How does a small protein hold on to a surface where leucines, valines and phenylalanines lie beside charged side chains and backbone groups that need hydrogen bonds? It has to cover the greasy parts without leaving the polar ones stranded. That was the problem posed by a site on an archaeal ArsR family transcriptional regulator, and the candidate was a helical minibinder of 84 residues.

The target sequence: MKRVKLINDPAELVALFRAVDSEVRRNVLSTLAEGWTMISELNEKFGDEANDIIVYYEKFKLIESRWEVNKDTGRPEKSYRTFYNAFQISTSLTFDETQELLTVVLMPDKEFIKYESKIVDLIGEDGTFANDVGRDIGVSSLTLKGLVRRSVKFDFKGHNIVPLKEEE

The starting binder: SESEKLNKEIIKTSLEIGKQQQDANIALALEFLLIVYGGKTLEWLKLKVSFLKKVLEKYKGKKIDEDEVFNEFKKLVEEKKKKQ

Backbone model:
């Protein structure tokens, strides 16, 4: 079955770029593209980092899950594979908007974490109107969307940015 | 820092190629190529800048051949990995 994701929303590009922006992420994604892989197999091959990568991939719906029985333990365990076989990128960005998105994509991790921490503090437990968050941290609406798409700690809900619960 | 300057140069050069081709999507495609096949070290950033400047010059006044550019970068990456 061929599934192609059309990416025409600028902010979704940030998620795609971040999905492949390290060797371990590319290797996890490649493994999931080959077939259903249990989380224990991912942890064995890639360590605990695979858990964070799976959280990111699930947030942006790049993978699907199903329950499988681990034959070694006899217990149910989540298994994952890629949902899409291919991506088609087509946007109506101006050159200035393209520069904004690339700036967010290529932002060093230390700088990004500063923005991420500010957003966490601003939205609190209940969330905050996105336009207020953008104003308070001094970024455009498009840059804010990119920052949100780069993080697993919060997401848009309507016109608000709300925290995402950490499942431990 | 030198990394910050190189990242800005990468963005600038990719956008110049896009402007030359009158298509901002070309700048995005080039950055995706560089992220998928390239690394993040200072040496990698210098290589990305050098590569993008070659593309800018090679396709001045011409329609970019994205497949040719894609294959050229992949070959450059393979050569770099063999020297390591």
């Amino acid at each position: 079955m061929k599934r192609v994701k059309l990416i025409n929303d600028p902010a979704e590009l940030v998620a795609l770029f971040r999905a492949v922006d390290s060797e371990v992420r590319r290797n996890v994604l490649s493994t999931l593209a080959e077939g259903w892989t249990m989380i224990s197999e991912l942890n064995e091959k890639f360590g605990d980092e695979a858990n964070d990568i799976i959280v990111y991939y699930e947030k942006f719906k790049l993978i699907e899950s199903r329950w499988e029985v681990n034959k070694d333990t006899g217990r149910p365990e989540k298994s994952y594979r890629t949902f899409y076989n291919a991506f088609q990128i087509s946007t109506s960005l101006t050159f200035d908007e393209t520069q904004e998105l690339l700036t967010v994509v290529l932002m060093p991790d230390k700088e990004f974490i500063k923005y991420e921490s500010k957003i966490v503090d601003l939205i609190g437990e209940d969330g905050t109107f996105a336009n207020d968050v953008g104003r308070d941290i001094g970024v455009s609406s498009l840059t804010l969307k990119g920052l949100v798409r780069r993080s697993v700690k919060f997401d848009f809900k309507g016109h608000n940015i709300v925290p995402l619960k950490e499942e431990e | 820092s030198e990394s910050e300057k190189l990242n800005k140069e990468i963005i600038k050069t990719s956008l110049e190629i896009g402007k030359q081709q009158q298509d901002a999507n070309i700048a995005l495609a080039l950055e995706f190529l560089l992220i998928v096949y390239g690394g993040k070290t200072l040496e990698w950033l210098k290589l990305k800048v050098s590569f993008l400047k070659k593309v800018l010059e090679k396709y001045k006044g011409k329609k970019i051949d994205e497949d040719e550019v894609f294959n050229e970068f992949k070959k450059l990456v393979e050569e770099k990995k063999k020297k390591q």

The structures and binding changes described here were all computed rather than measured. Each mutant was built from, and compared with, the best design so far, called the reference.

The first mutant combined D23F and A24W, and the result was a large loss of predicted binding. In the starting binder, Ala24 on helix 2 rested against target Phe95, which Asp23 in the preceding loop only grazed. The mutant could not be placed reliably on the target. Crowding was a plausible cause, but neither new ring could be blamed individually.

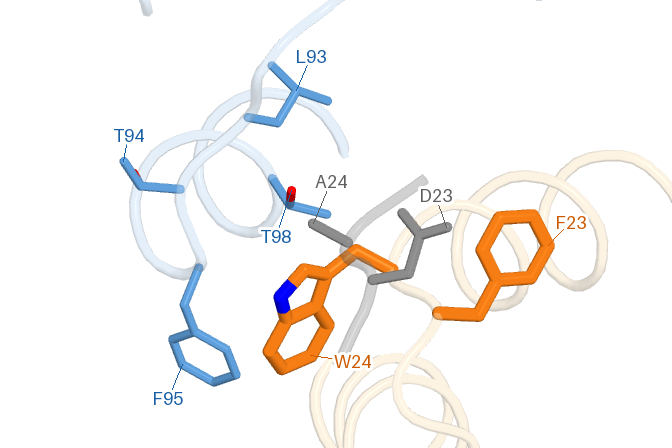
D23F and A24W near target Leu93, Thr94, Phe95 and Thr98, with old side chains gray, new ones orange and target residues blue. In every panel, a dashed line is a polar contact in that particular model; the description keeps to bonds found in a majority of the models.

N25L with F32V, both on helix 2, yielded a binder predicted to grip less firmly. Binder Phe32 had lain against target Phe17 and Val20, whereas the smaller valine reached only Phe17, and binder Ile35 lost its own contact with that ring. Leu25 found no lasting partner. Thinner coverage of the hydrophobic patch probably contributed.

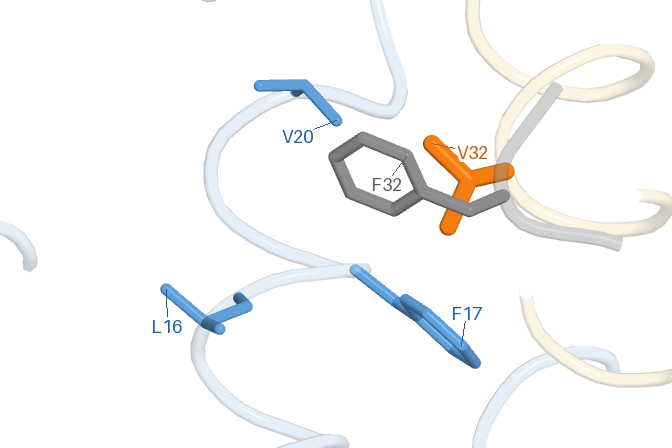
F32V beside target Leu16, Phe17 and Val20.

When N7W and G38E were introduced, the modelled complex was about as tight as before. On helix 1, Trp7 spread across target Thr103, Leu106, Met107 and Pro108, where asparagine had just brushed Leu106. Glu38, in a binder loop, formed a salt bridge with target Arg26 but also approached the like charge of target Glu23, and binder Lys40 lost a hydrogen bond to the backbone of target Asp21. Gains and costs may have cancelled, and the reference stayed.

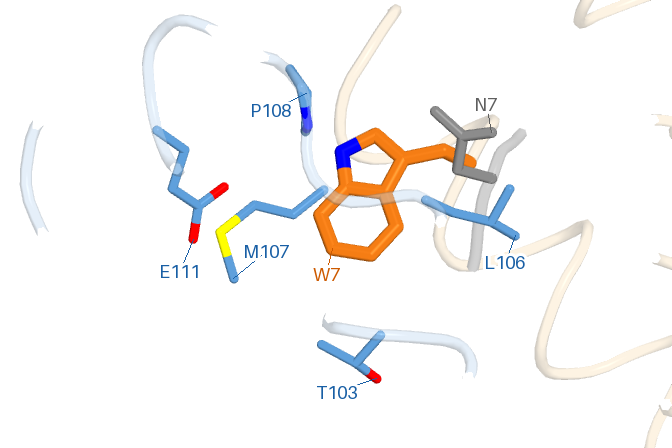
N7W with target Thr103, Leu106, Met107 and Pro108.

With L15V and L28M present, the predicted hold stayed about level. Position 15 on helix 1 traded target Thr98 for Phe95 while keeping Gln99. Met28 on helix 2 retained leucine's contacts with target Thr98 and Leu102 and extended its flexible chain to Leu13, Phe17 and Leu93. The wider reach brought no net benefit, and neither substitution was kept.

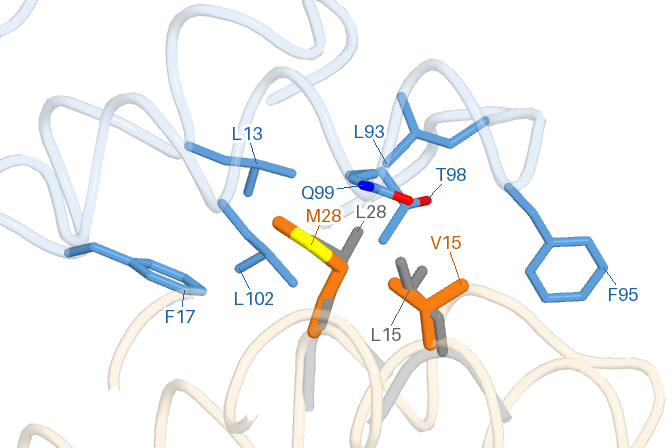
L28M and L15V among target Leu13, Phe17, Phe95, Thr98, Gln99 and Leu102.

For L15F with A24N, computed binding fell far below the reference. Binder Leu15 had fitted against target Thr98 and Gln99, and binder Ala24 against target Phe95. No dependable arrangement emerged for the mutant, so whether the bulkier ring or the polar amide was responsible remained open.

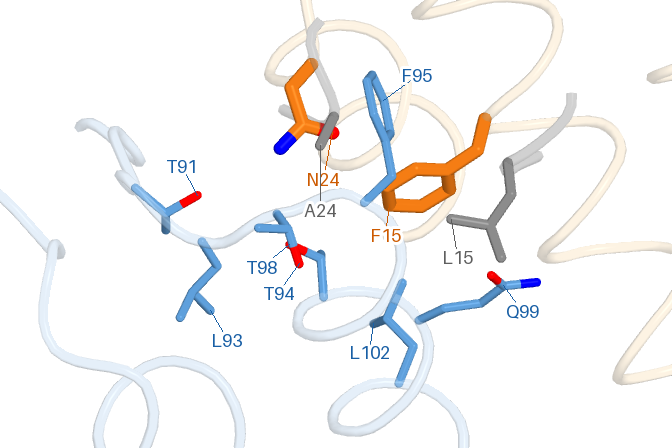
L15F and A24N near target Phe95, Thr98 and Gln99.

S3E with A24P produced a binder expected to grip more firmly. Near the start of helix 1, Glu3 reached target Pro108, where serine had made no lasting contact. Pro24 kept alanine's place against target Phe95. Proline restricts the backbone and is often comfortable at the beginning of a helix, so it may have steadied helix 2, though the credit could not be divided. This mutant became the reference.

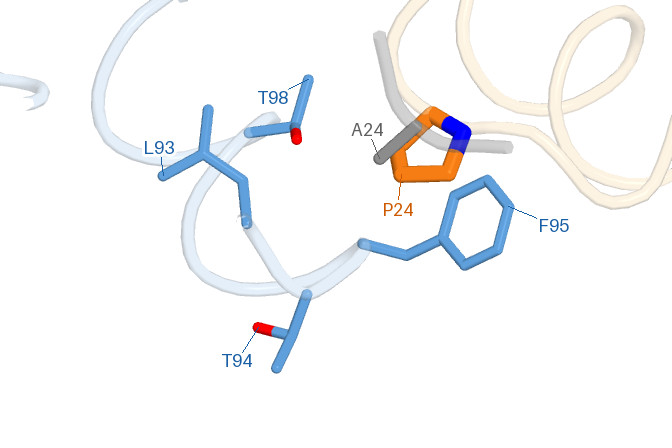
A24P beside target Leu93, Thr94, Phe95 and Thr98.

Once E31L and N71E were introduced, the predicted complex was much weaker. Glu31 on helix 2 had leaned on target Leu102, and leucine added target Phe17, Val105 and Leu106. Position 71 on helix 4 had no steady partner on the target in either form. The apparently better hydrophobic match left the loss unexplained.

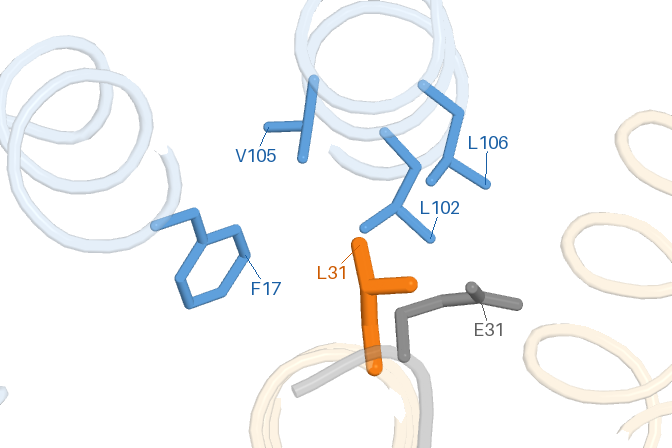
E31L with target Phe17, Leu102, Val105 and Leu106.

With L15V, L28I and E31L in place, the modelled hold loosened. Val15 again shifted toward target Phe95, and Leu31 again made its broader contacts. In this reference, binder Leu28 touched target Phe17, Thr98 and Leu102, while isoleucine touched Leu13 and Phe17. Positions 15 and 28 had thus both let go of target Thr98, one possible cost alongside the removal of binder Glu31.

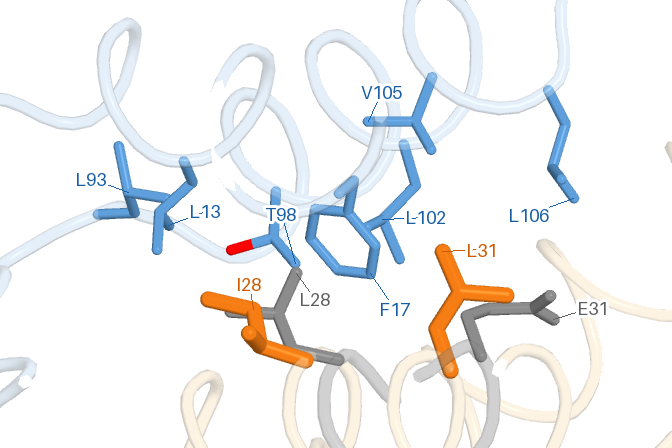
L28I and E31L among target Leu13, Phe17, Thr98, Leu102 and Leu106.

The mutant carrying A29Q, E31L and F32L showed a loss in predicted binding. Gln29 on helix 2 only skimmed target Ile89, and Leu31 spread as before. Leu32 kept target Phe17 but gave up Val20, which binder Val36 picked up. Every mutant with Leu31 had now fared worse, hinting that glutamate was useful there, although E31L was never tested alone.

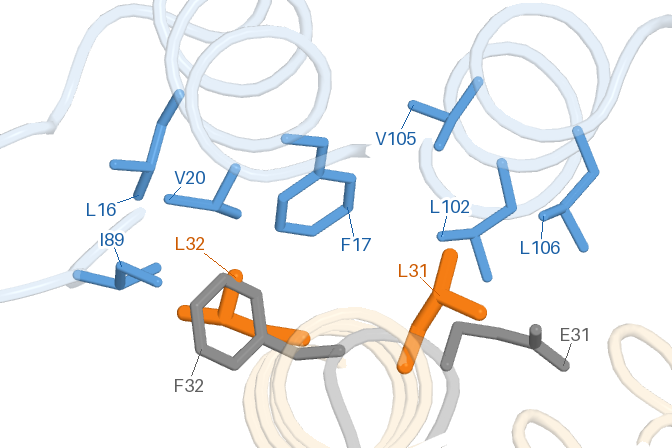
E31L and F32L near target Phe17, Val20, Leu102 and Leu106.

I11V with F32L gave a binder computed to grip less firmly. Ile11 on helix 1 had nestled against target Leu102, Thr103 and Leu106. Valine, one carbon shorter, met Gln99 and Leu102 instead, while binder Leu32 again missed target Val20. Trimming both side chains probably left the fit less snug.

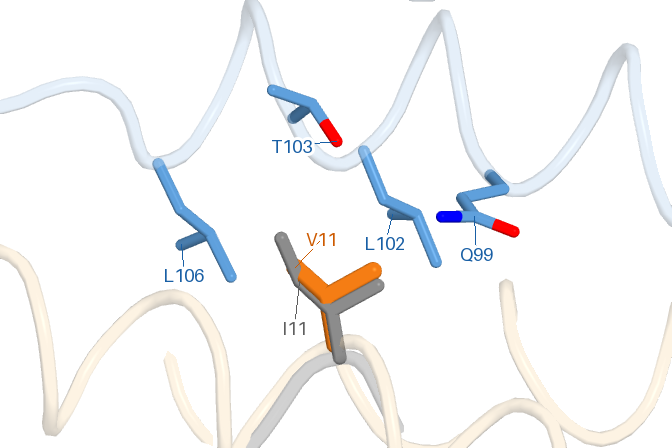
I11V beside target Gln99, Leu102, Thr103 and Leu106.

When P24F and F32L went in together, the modelled complex was weaker. Phe24 reached beyond target Phe95 to Leu93, Thr94 and Thr98, but Leu32 touched only target Phe17. Their neighbours adjusted too: binder Leu15 gained target Phe95 as binder Lys19 lost it, and binder Leu28 exchanged target Thr98 for Leu93. Either substitution could have carried the cost.

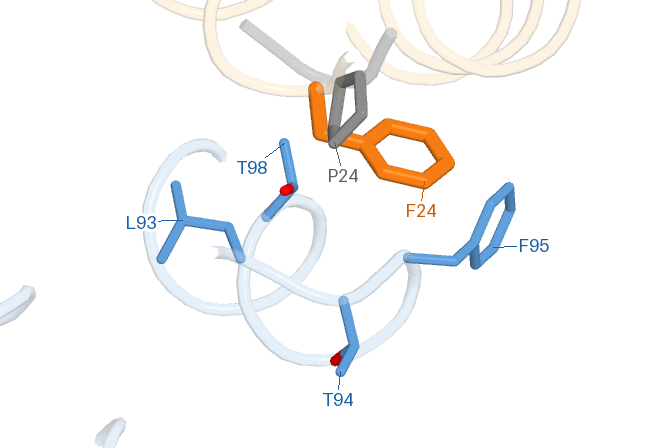
P24F with target Leu93, Thr94, Phe95 and Thr98.

With P24F accompanied by L76F, the predicted hold was essentially unchanged, and the reference stayed. Phe24 made the same broad contacts, binder Asn25 gained a hydrogen bond to the backbone of target Thr91, and Phe76 on helix 4 did not engage the target. Position 24 could evidently accommodate a ring, which made F32L the likelier liability in the previous mutant.

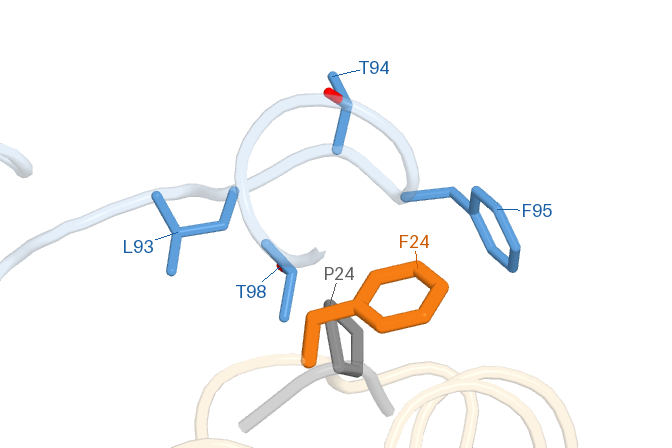
P24F near target Leu93, Thr94, Phe95 and Thr98.

Combining E3L, N7S and A27G brought a large loss in computed binding. Binder Glu3 had touched target Pro108, binder Asn7 had hydrogen-bonded to the backbone of target Leu106, and Ala27 on helix 2 had grazed target Thr98 and Leu102. None of the replacements kept a steady contact, and the binder sat differently. Helix 1 may have lost an anchor, while glycine may have made helix 2 less stable.

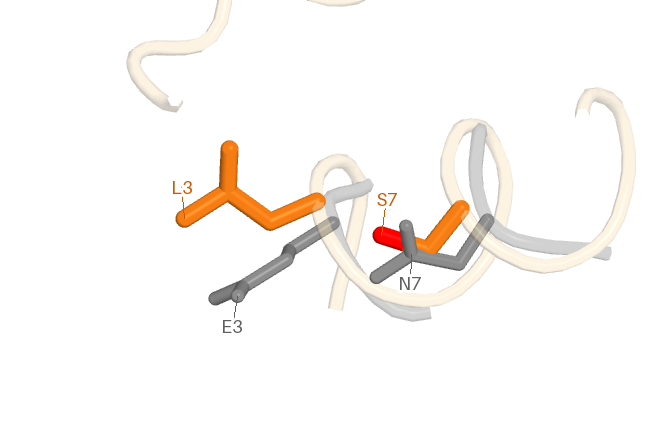
N7S and E3L, with the reference binder superimposed on the mutant's position.

L15N, L28Y and F32I yielded a binder predicted to grip far less firmly, with no trustworthy placement on the target. The original side chains had together covered target Phe17, Val20, Thr98, Gln99 and Leu102. Changing polarity, bulk and branching at once probably disrupted this central packing.

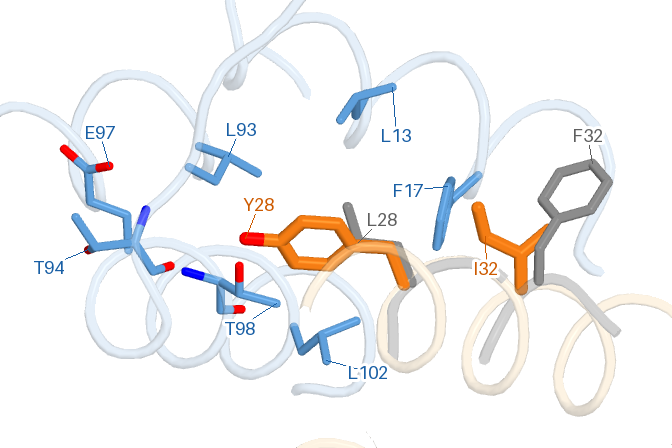
L28Y and F32I, overlaid on the reference's position, near target Leu13, Phe17, Leu93, Thr98 and Leu102.

When F32D, V36I and K40E were introduced, the predicted complex was far weaker and its geometry uncertain. Aspartate put a charge where binder Phe32 had covered hydrophobic target residues. Lys40, in a binder loop, had formed a salt bridge with target Asp21, which glutamate would be expected to repel. Binder Val36 had bonded to target Arg26 through its backbone, as isoleucine also could, so the charges were the likelier culprits.

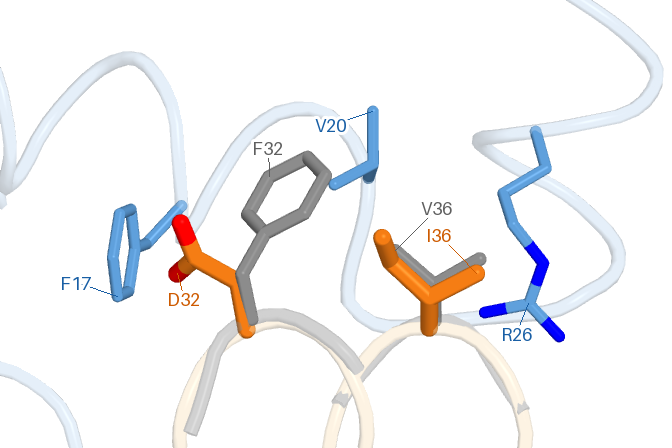
F32D and V36I, overlaid on the reference's position, with target Phe17, Val20 and Arg26.

With G18L and I35F present, the modelled hold loosened sharply, and no convincing complex emerged. Gly18 on helix 1 had lain just within reach of target Phe95. Ile35 on helix 2 had fitted against target Phe17 and Asp21, its backbone hydrogen-bonded to target Arg26. One or both positions may have lacked room for a larger side chain.

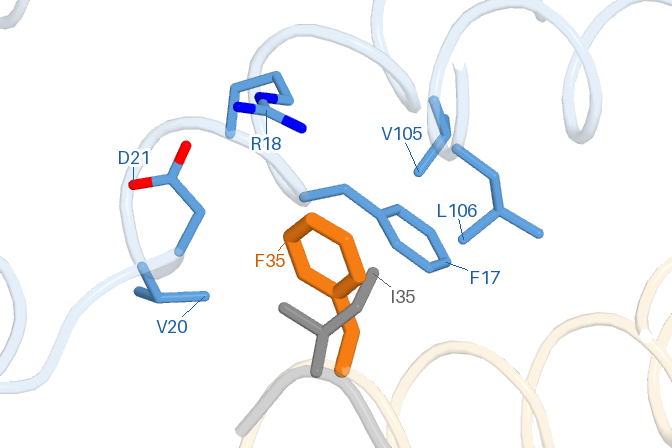
I35F among target Phe17, Arg18, Val20, Asp21 and Leu106.

For E4S, N7K and L28I, the result was a gain in predicted binding. Ser4 on helix 1 removed a negative charge near target Glu111. Lys7 kept the hydrogen bond to the backbone of target Leu106 and laid its long chain against that residue and Pro108. Ile28 held target Phe17 and Thr98 but released Leu102. Reduced repulsion and added packing offered a plausible explanation, though no substitution was isolated. All three passed into the new reference.

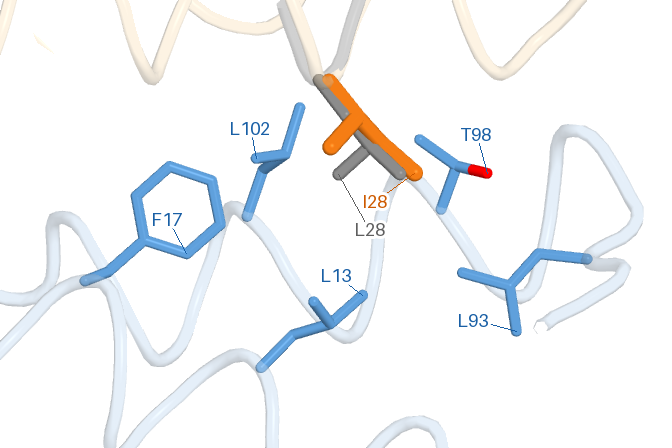
L28I with target Leu13, Phe17, Leu93, Thr98 and Leu102.

F32L, W44E and L76A made a binder expected to grip about as firmly as that reference, and they were not kept. Binder Phe32 had now touched target Leu16, Phe17 and Val20, whereas leucine reached only Phe17. Positions 44 and 76, on helices 3 and 4, made no lasting target contact before or after. The contacts did not reveal why the smaller side chain was tolerated here.

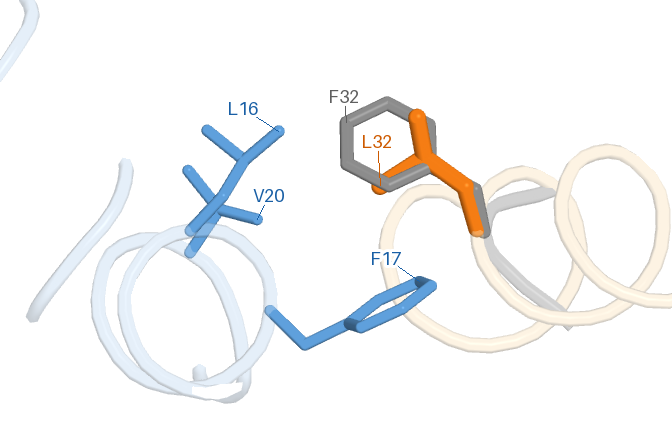
F32L beside target Leu16, Phe17 and Val20.

The best design overall therefore carried S3E, E4S, N7K, A24P and L28I. Its predicted binding was far better than that of the starting binder, and its interface was modelled with confidence.

The final sequence: SEESKLKKEIIKTSLEIGKQQQDPNIAIALEFLLIVYGGKTLEWLKLKVSFLKKVLEKYKGKKIDEDEVFNEFKKLVEEKKKKQ

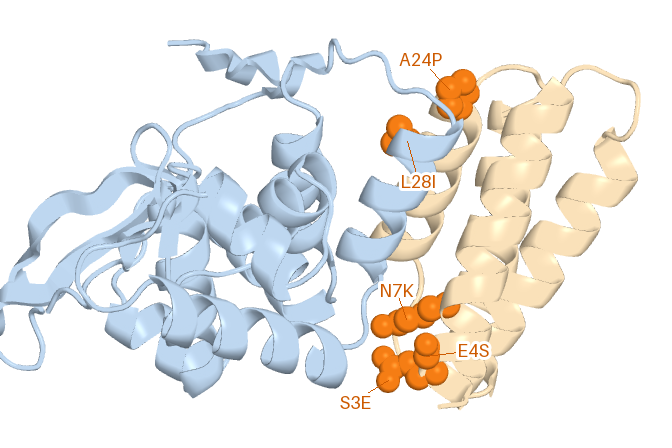
The final complex, with the target pale blue, the binder pale orange and side chains that differ from the start shown as orange spheres.

For this target, the predictions favored a hydrophobic centre with a well-matched shape. On helix 1, binder Ile11 and Leu15 followed the target helix from Thr98 to Leu106. On helix 2, binder Ile28, Phe32 and Ile35 gathered around target Phe17. A medium-sized nonpolar side chain suited position 28, and phenylalanine was the safest choice at 32, although leucine passed in one background. Binder Lys19 and Pro24 covered target Phe95, with phenylalanine also tolerated at 24.

Around that centre, the predictions favored binder Glu3 and Lys7 near target Pro108, a small neutral residue at position 4, and glutamate at 31. They also favored keeping binder Lys40 opposite target Asp21, and the backbone of binder residues 35 and 36 within reach of target Arg26. The changes to avoid, all judged in combination with others, were acids at 32 and 40, leucine at 31, a shorter side chain at 11, added bulk at 18 and 35, and loss of the contacts at 3 and 7. Touching more of the target was not, by itself, enough to improve predicted binding.